A glutamate in a loop just beyond a helix is the most distinctive residue of this site, an acidic point beside a surface of alanines, threonines and basic side chains. The target is a helix-turn-helix protein from Bacillota, possibly a single domain of it, and the binder was a nanobody (VHH) of 120 residues. Every structure and outcome here came from prediction, and nothing was measured.

Target sequence: MDLGHNILRLRERKKMTQQALERAARVPQSSISRIEKGTLGNPGIETVKRIATALEVTVNDLLEDSSSGGPSPAT

Starting nanobody: DVQLVESGGGLVQPGGSLRLSCAASGDIGYIMRMGWYRQAPGKQRELVATINIYGYTEYADSVKGRFTISRDNAKNTVYLQMNSLRPEDTAVYYCNARVQRGPGRIEDYWGQGTLVTVSS

Here is the predicted structure of the unmutated complex.
Amino acid sequence: MDLGHNILRLRERKKMTQQALERAARVPQSSISRIEKGTLGNPGIETVKRIATALEVTVNDLLEDSSSGGPSPAT
Amino acid sequence: DVQLVESGGGLVQPGGSLRLSCAASGDIGYIMRMGWYRQAPGKQRELVATINIYGYTEYADSVKGRFTISRDNAKNTVYLQMNSLRPEDTAVYYCNARVQRGPGRIEDYWGQGTLVTVSS
């Protein structure tokens, strides 16, 4: 839920289509669509890293819940 | 830190071509993207082109169709092929690398710049 919302928000801020993000991250458009809709349960860490790279944000930015106290410390 | 070393600048006539190179070395980490910016005298530094680790490119409108960015991931090197050069392309060209240092930290590194002069 938070992951999909964050990806949608950040992708739209950069004015990227799902097809553009597919090219920029090398993640299938169908996977991006399912993540954004919340219908793909737990995408792998590599998928998250690829999307973060393409959106030029950190992995924490993608996983961050705005209502949480913050993510675990990075390693 | 990441060290970025540019090369390939020089003086060229309008309509000519140059190829810039930028090699990254040092504590490279995870380079998310590399790119070229330029700064003409009296102007702000501006984006020219970027290429991310997966090969996705973006260009400033003023250089589309004339400039091509490419990279060699094995060498952590980025290239800028500049064709159909114009006097307004005259600037110091700076290499940039955007590096993720951890799940919450992104850092930018810059080269010292290489001068490109386009003049008859």

Residues are numbered sequentially along each chain, not by an antibody scheme. In the starting model, the binder's Arg33 (CDR1) and Arg98 (CDR3) formed salt bridges with that glutamate, target Glu56, while Tyr30 and Met32 of CDR1 lay against target Thr53. CDR2 covered the stretch from target Arg23 to Arg26, and CDR3 reached target Val57, Thr58 and Asn60. All substitutions were in the binder. Each round was built on and compared with the template, the best design up to that point.

Round 1 introduced p.Ile28Asp + p.Tyr54Phe, and the variant ranked better. Position 28, in CDR1, had no lasting contact with the target as either residue. In CDR2, Phe54 packed against target Ala25, Arg26, Arg50 and Thr53 just as tyrosine had, and kept the backbone hydrogen bond to Arg26. The hydroxyl therefore seemed dispensable, although the unchanged contacts did not explain the gain. Both substitutions entered the template.

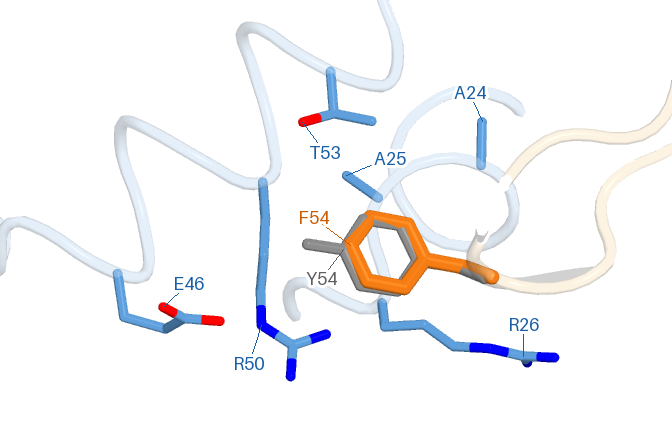
Binder p.Tyr54Phe beside target Ala25, Arg26, Arg50 and Thr53, with the old side chain in gray, the new one in orange and target residues in blue. These views use one predicted model apiece and draw its polar contacts as dashes; some don't hold up in repeat predictions, and the text doesn't count them.

With p.Phe54Tyr + p.Ile106Leu in round 2, the modelled interface deteriorated. Tyr54 kept the same partners, and Leu106 in CDR3 still rested on target Val57 and Thr58, but binder Tyr30 lost its packing against Thr53. The restored hydroxyl or the differently branched side chain may have shifted the fit, and the pair was dropped.

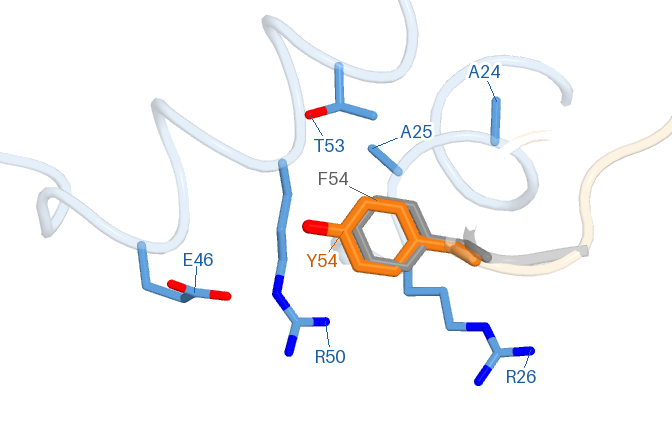
Binder p.Phe54Tyr near target Ala25, Arg26, Arg50 and Thr53.

Round 3 tested p.Ile106Trp, which ranked far worse. Isoleucine had fitted against target Val57 and Thr58, whereas the tryptophan variant could not be placed on the target with confidence. The indole was probably too bulky for a spot suited to a compact aliphatic group.

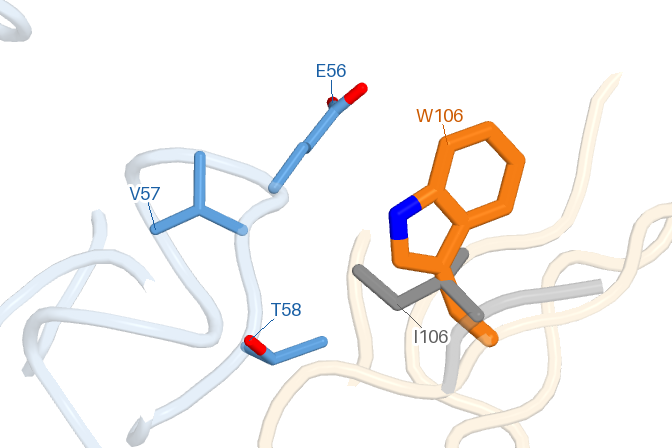
Binder p.Ile106Trp, overlaid on the template pose, with target Glu56, Val57 and Thr58.

In round 4, p.Met32Arg underperformed by a wide margin in silico. Met32 had packed against target Thr53 and Glu56, and no reliable complex emerged with arginine. Although a positive charge near Glu56 might look attractive, the binder already supplied Arg33 and Arg98 there, and this position more likely needed uncharged packing.

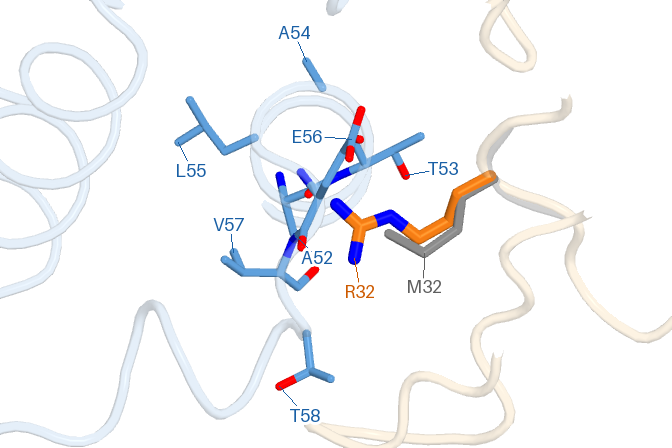
Binder p.Met32Arg, overlaid on the template pose, near target Thr53 and Glu56.

Round 5 combined p.Asn52Leu + p.Phe54Tyr and ranked far worse, leaving the binding mode uncertain. Asn52 in CDR2 had hydrogen-bonded to the backbone of target Ala24, which a leucine side chain cannot do. Since Tyr54 had been compatible with a defined complex before, the loss of the amide was the likelier cause, though it was not tested alone.

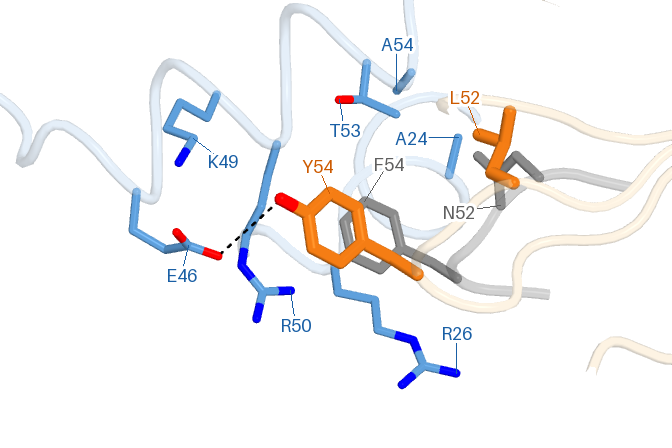
Binder p.Asn52Leu + p.Phe54Tyr with target Ala24, Arg26, Arg50 and Thr53.

The modelled interface deteriorated sharply in round 6 with p.Ile53Tyr + p.Phe54Leu, and no dependable arrangement was found. Binder Ile53 had only grazed target Thr53, while Phe54 had spanned Ala25, Arg26, Arg50 and Thr53. Leucine lacks the flat face that an aromatic ring offers to arginine side chains, but crowding by the new tyrosine could also have contributed.

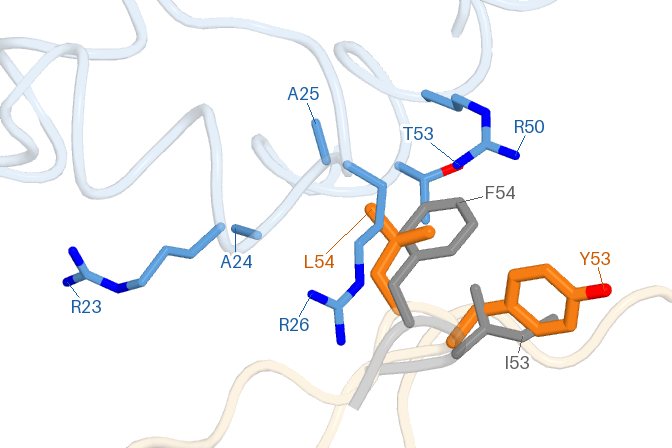
Binder p.Ile53Tyr + p.Phe54Leu, overlaid on the template pose, near target Ala25, Arg26, Arg50 and Thr53.

For round 7, p.Tyr56Thr + p.Gly104Ser gave a design that ranked far below the template and lacked a trustworthy pose. Binder Tyr56, in CDR2, had covered target Met16, Arg23 and Ala24, a patch that threonine was probably too short to span. Gly104 in CDR3 had merely brushed Thr58 and Asn60, although replacing a glycine can also restrict a loop.

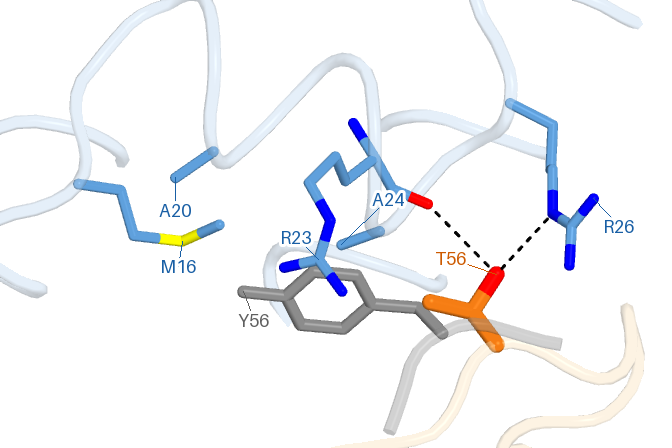
Binder p.Tyr56Thr near target Met16, Arg23 and Ala24.

Round 8 made p.Arg33Val, and the variant underperformed heavily in silico. Arg33 had both packed against target Glu56 and formed a salt bridge with it. Valine has neither the charge nor the reach for that role, and the prediction no longer settled on a complex.

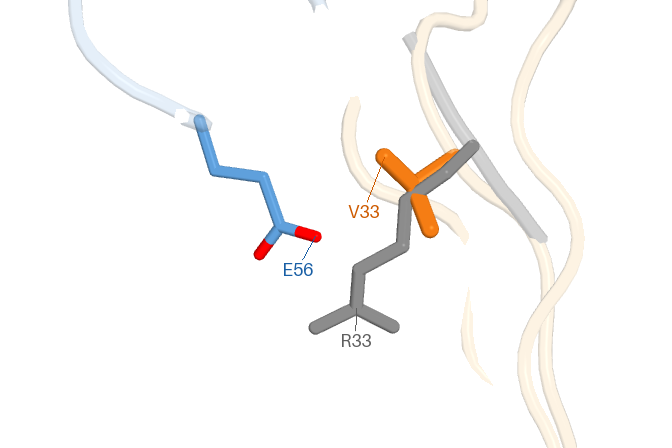
Binder p.Arg33Val, overlaid on the template pose, opposite target Glu56.

In round 9, p.Arg33Lys also ranked far worse, with no credible placement on the target. Lysine preserved the positive charge, so charge alone appeared insufficient. The pairing with Glu56 may depend on arginine's longer reach and on its planar guanidinium group, which can engage both oxygens of a carboxylate.

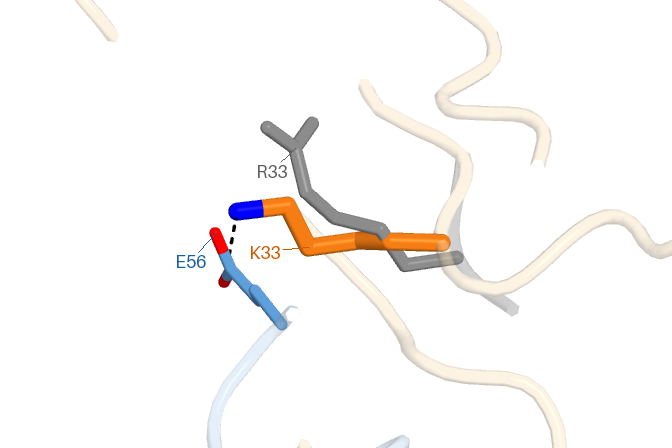
Binder p.Arg33Lys opposite target Glu56.

Round 10 paired p.Arg33Glu + p.Gly104His, and the modelled interface deteriorated severely, leaving the pose unresolved. The salt bridge partner of target Glu56 had been replaced by a like charge, which would be expected to repel it. Histidine added bulk at the edge of the interface near Thr58 and Asn60, but the earlier results at position 33 suggested that losing arginine was enough.

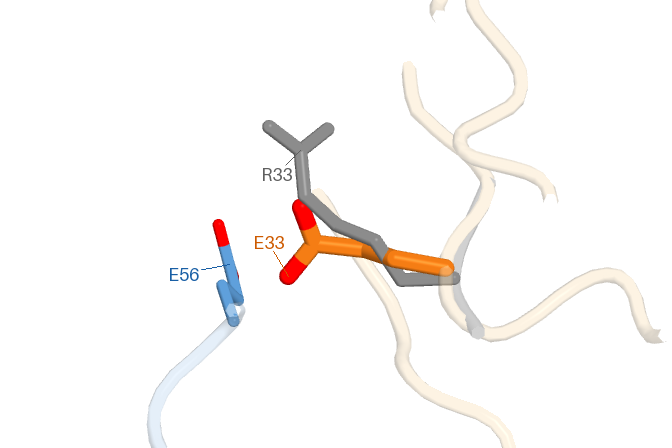
Binder p.Arg33Glu, overlaid on the template pose, opposite target Glu56.

The substitution in round 11, p.Tyr56Arg, ranked far worse and yielded no convincing complex. Arginine is long enough to reach the patch formed by target Met16, Arg23 and Ala24, but it would replace a broad ring with a flexible chain and bring a positive charge close to Arg23. Length was apparently no substitute for an aromatic face.

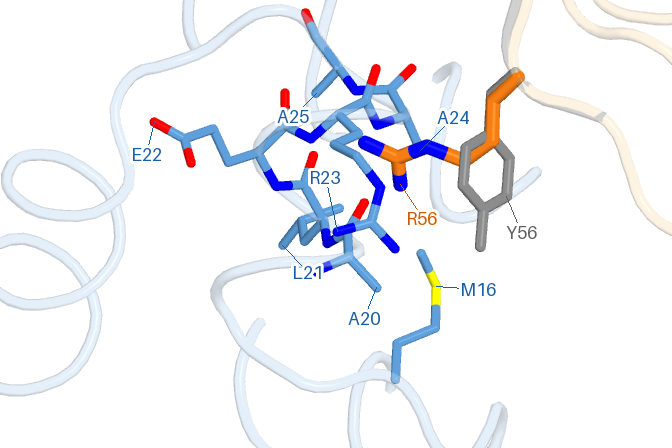
Binder p.Tyr56Arg, overlaid on the template pose, near target Met16, Arg23 and Ala24.

In round 12, p.Met32Trp + p.Arg98Asn underperformed greatly in silico, and the binder's position became uncertain. Tryptophan put a rigid ring system where flexible methionine had fitted against target Thr53 and Glu56, while neutral asparagine could not reproduce the salt bridge from Arg98 to Glu56. Either change could have been responsible.

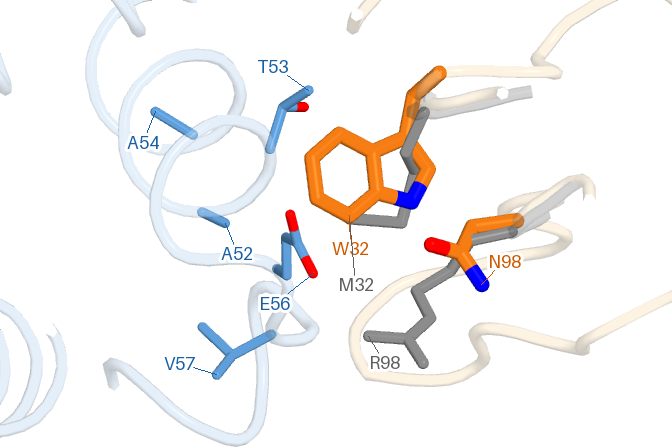
Binder p.Met32Trp + p.Arg98Asn, overlaid on the template pose, near target Thr53 and Glu56.

Round 13 examined p.Tyr56Ser, which ranked far worse and produced no well-defined pose. Serine retained a hydroxyl but lacked the ring that had covered target Met16, Arg23 and Ala24. Together with the threonine and arginine variants, this pointed to aromatic packing as the contribution of binder position 56.

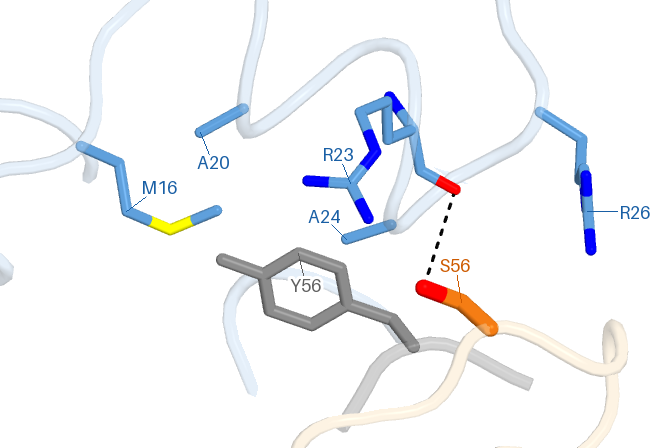
Binder p.Tyr56Ser near target Met16, Arg23 and Ala24.

With p.Pro103Ser in round 14, the design outperformed the template in silico. The backbone of Pro103, in CDR3, had hydrogen-bonded to target Thr58 and Asn60, whereas Ser103 made no persistent contact. Those bonds were thus dispensable, and the contacts offered no explanation for the gain. Removing the proline ring may have let the loop relax. Ser103 was carried forward.

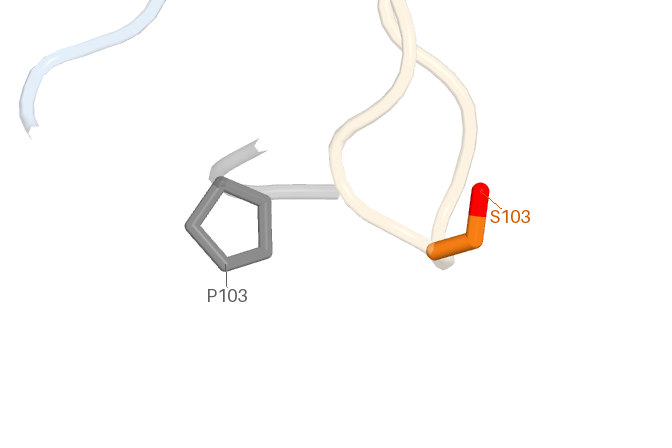
Binder p.Pro103Ser, with the old binder overlaid on the new pose and no target residue close enough to be drawn.

Round 15 introduced p.Val99Ile + p.Gln100Glu, and the modelled interface improved. Position 99 in CDR3 had no consistent target contact before or after. Gln100 had only skimmed target Thr58, but Glu100 packed against it and formed a salt bridge with Lys49, and binder Tyr30 gained packing against the same lysine. The new charge pair was the most plausible source of the gain, though a contribution from Ile99 could not be excluded. Both joined the template.

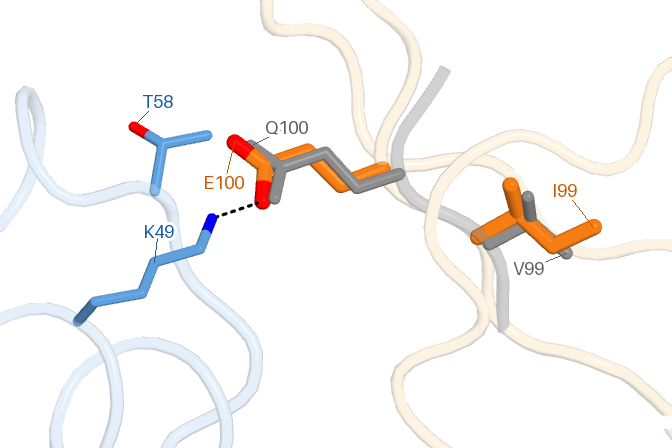
Binder p.Val99Ile + p.Gln100Glu with target Lys49 and Thr58.

In round 16, p.Phe54Leu + p.Glu100Pro ranked far worse, and the complex could not be modelled reliably. Leucine removed the ring lying against target Ala25, Arg26, Arg50 and Thr53. Proline removed the charge that paired with Lys49 and would also constrain the CDR3 backbone. Their separate effects could not be distinguished.

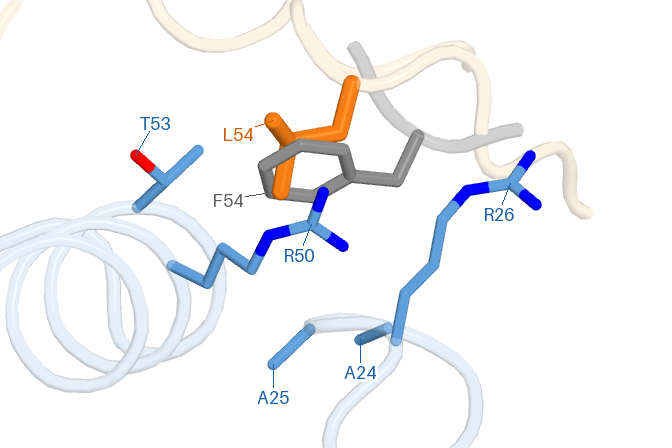
Binder p.Phe54Leu near target Ala25, Arg26, Arg50 and Thr53.

Round 17 brought together p.Phe54Tyr + p.Tyr56Glu, which underperformed markedly in silico and gave no assured docking position. Binder Tyr56 had been packing against target Arg23 and Ala24. Glutamate might in principle pair with that arginine, but no such benefit was evident. Because Tyr54 had been accommodated in earlier models, the missing ring at position 56 was the stronger suspect.

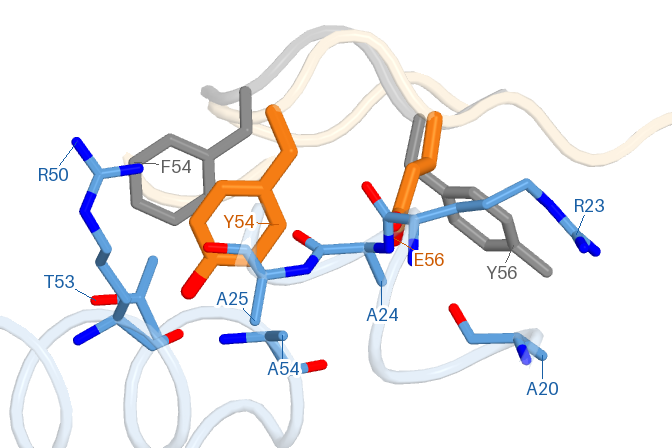
Binder p.Phe54Tyr + p.Tyr56Glu, overlaid on the template pose, near target Arg23, Ala24, Ala25 and Arg50.

With p.Tyr30Arg + p.Phe54Leu in round 18, the modelled interface deteriorated steeply, and no firm pose remained. Tyr30 had packed against target Lys49 and Thr53 and hydrogen-bonded to the threonine, so arginine there would face a like charge. Leucine again removed the ring at position 54. Every variant carrying Leu54 ranked far worse, but each also carried another substitution.

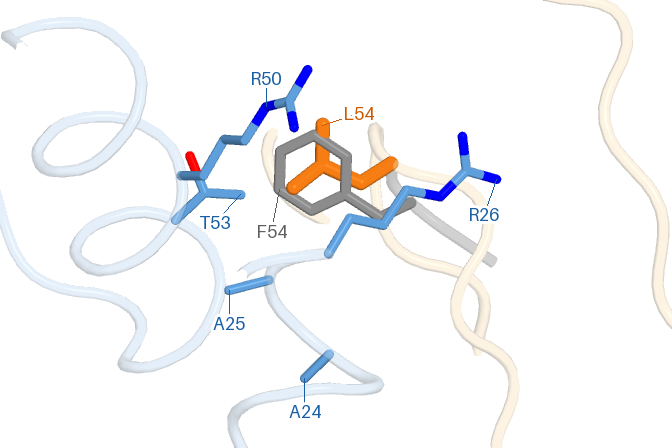
Binder p.Phe54Leu with target Ala25, Arg26, Arg50 and Thr53.

The best design overall was that of round 15, carrying p.Ile28Asp + p.Tyr54Phe + p.Val99Ile + p.Gln100Glu + p.Pro103Ser. It ranked far better than the starting nanobody, and its interface was predicted with moderate confidence.

Final nanobody: DVQLVESGGGLVQPGGSLRLSCAASGDDGYIMRMGWYRQAPGKQRELVATINIFGYTEYADSVKGRFTISRDNAKNTVYLQMNSLRPEDTAVYYCNARIERGSGRIEDYWGQGTLVTVSS

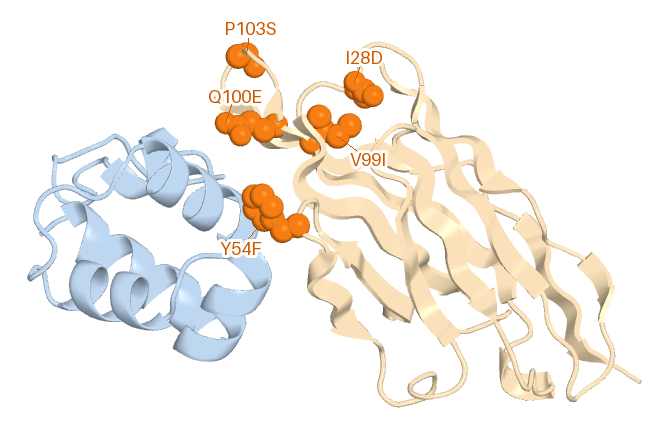
The whole final complex, with the target in pale blue, the binder in pale orange and side chains that differ from the start as orange spheres.

Against this target, the predictions favored a binder that met Glu56 with arginines at positions 33 and 98, with the clearest evidence at 33, where even lysine ranked far worse. They favored aromatic rings in CDR2: phenylalanine at 54 against target Ala25, Arg26, Arg50 and Thr53, and tyrosine at 56 over Arg23 and Ala24. Methionine at 32 suited the space by Thr53 and Glu56, and isoleucine at 106 suited Val57 and Thr58. Judged only from combined substitutions, they also favored asparagine at 52 for the backbone of Ala24, tyrosine at 30 against Lys49 and Thr53, and glutamate at 100 to pair with Lys49. Serine was preferred to proline at 103, despite the lost hydrogen bonds. The changes to avoid, according to these models, were replacing Arg33, trading the interface rings for small, aliphatic or charged side chains, placing a positive charge at 32, and adding bulk at 106.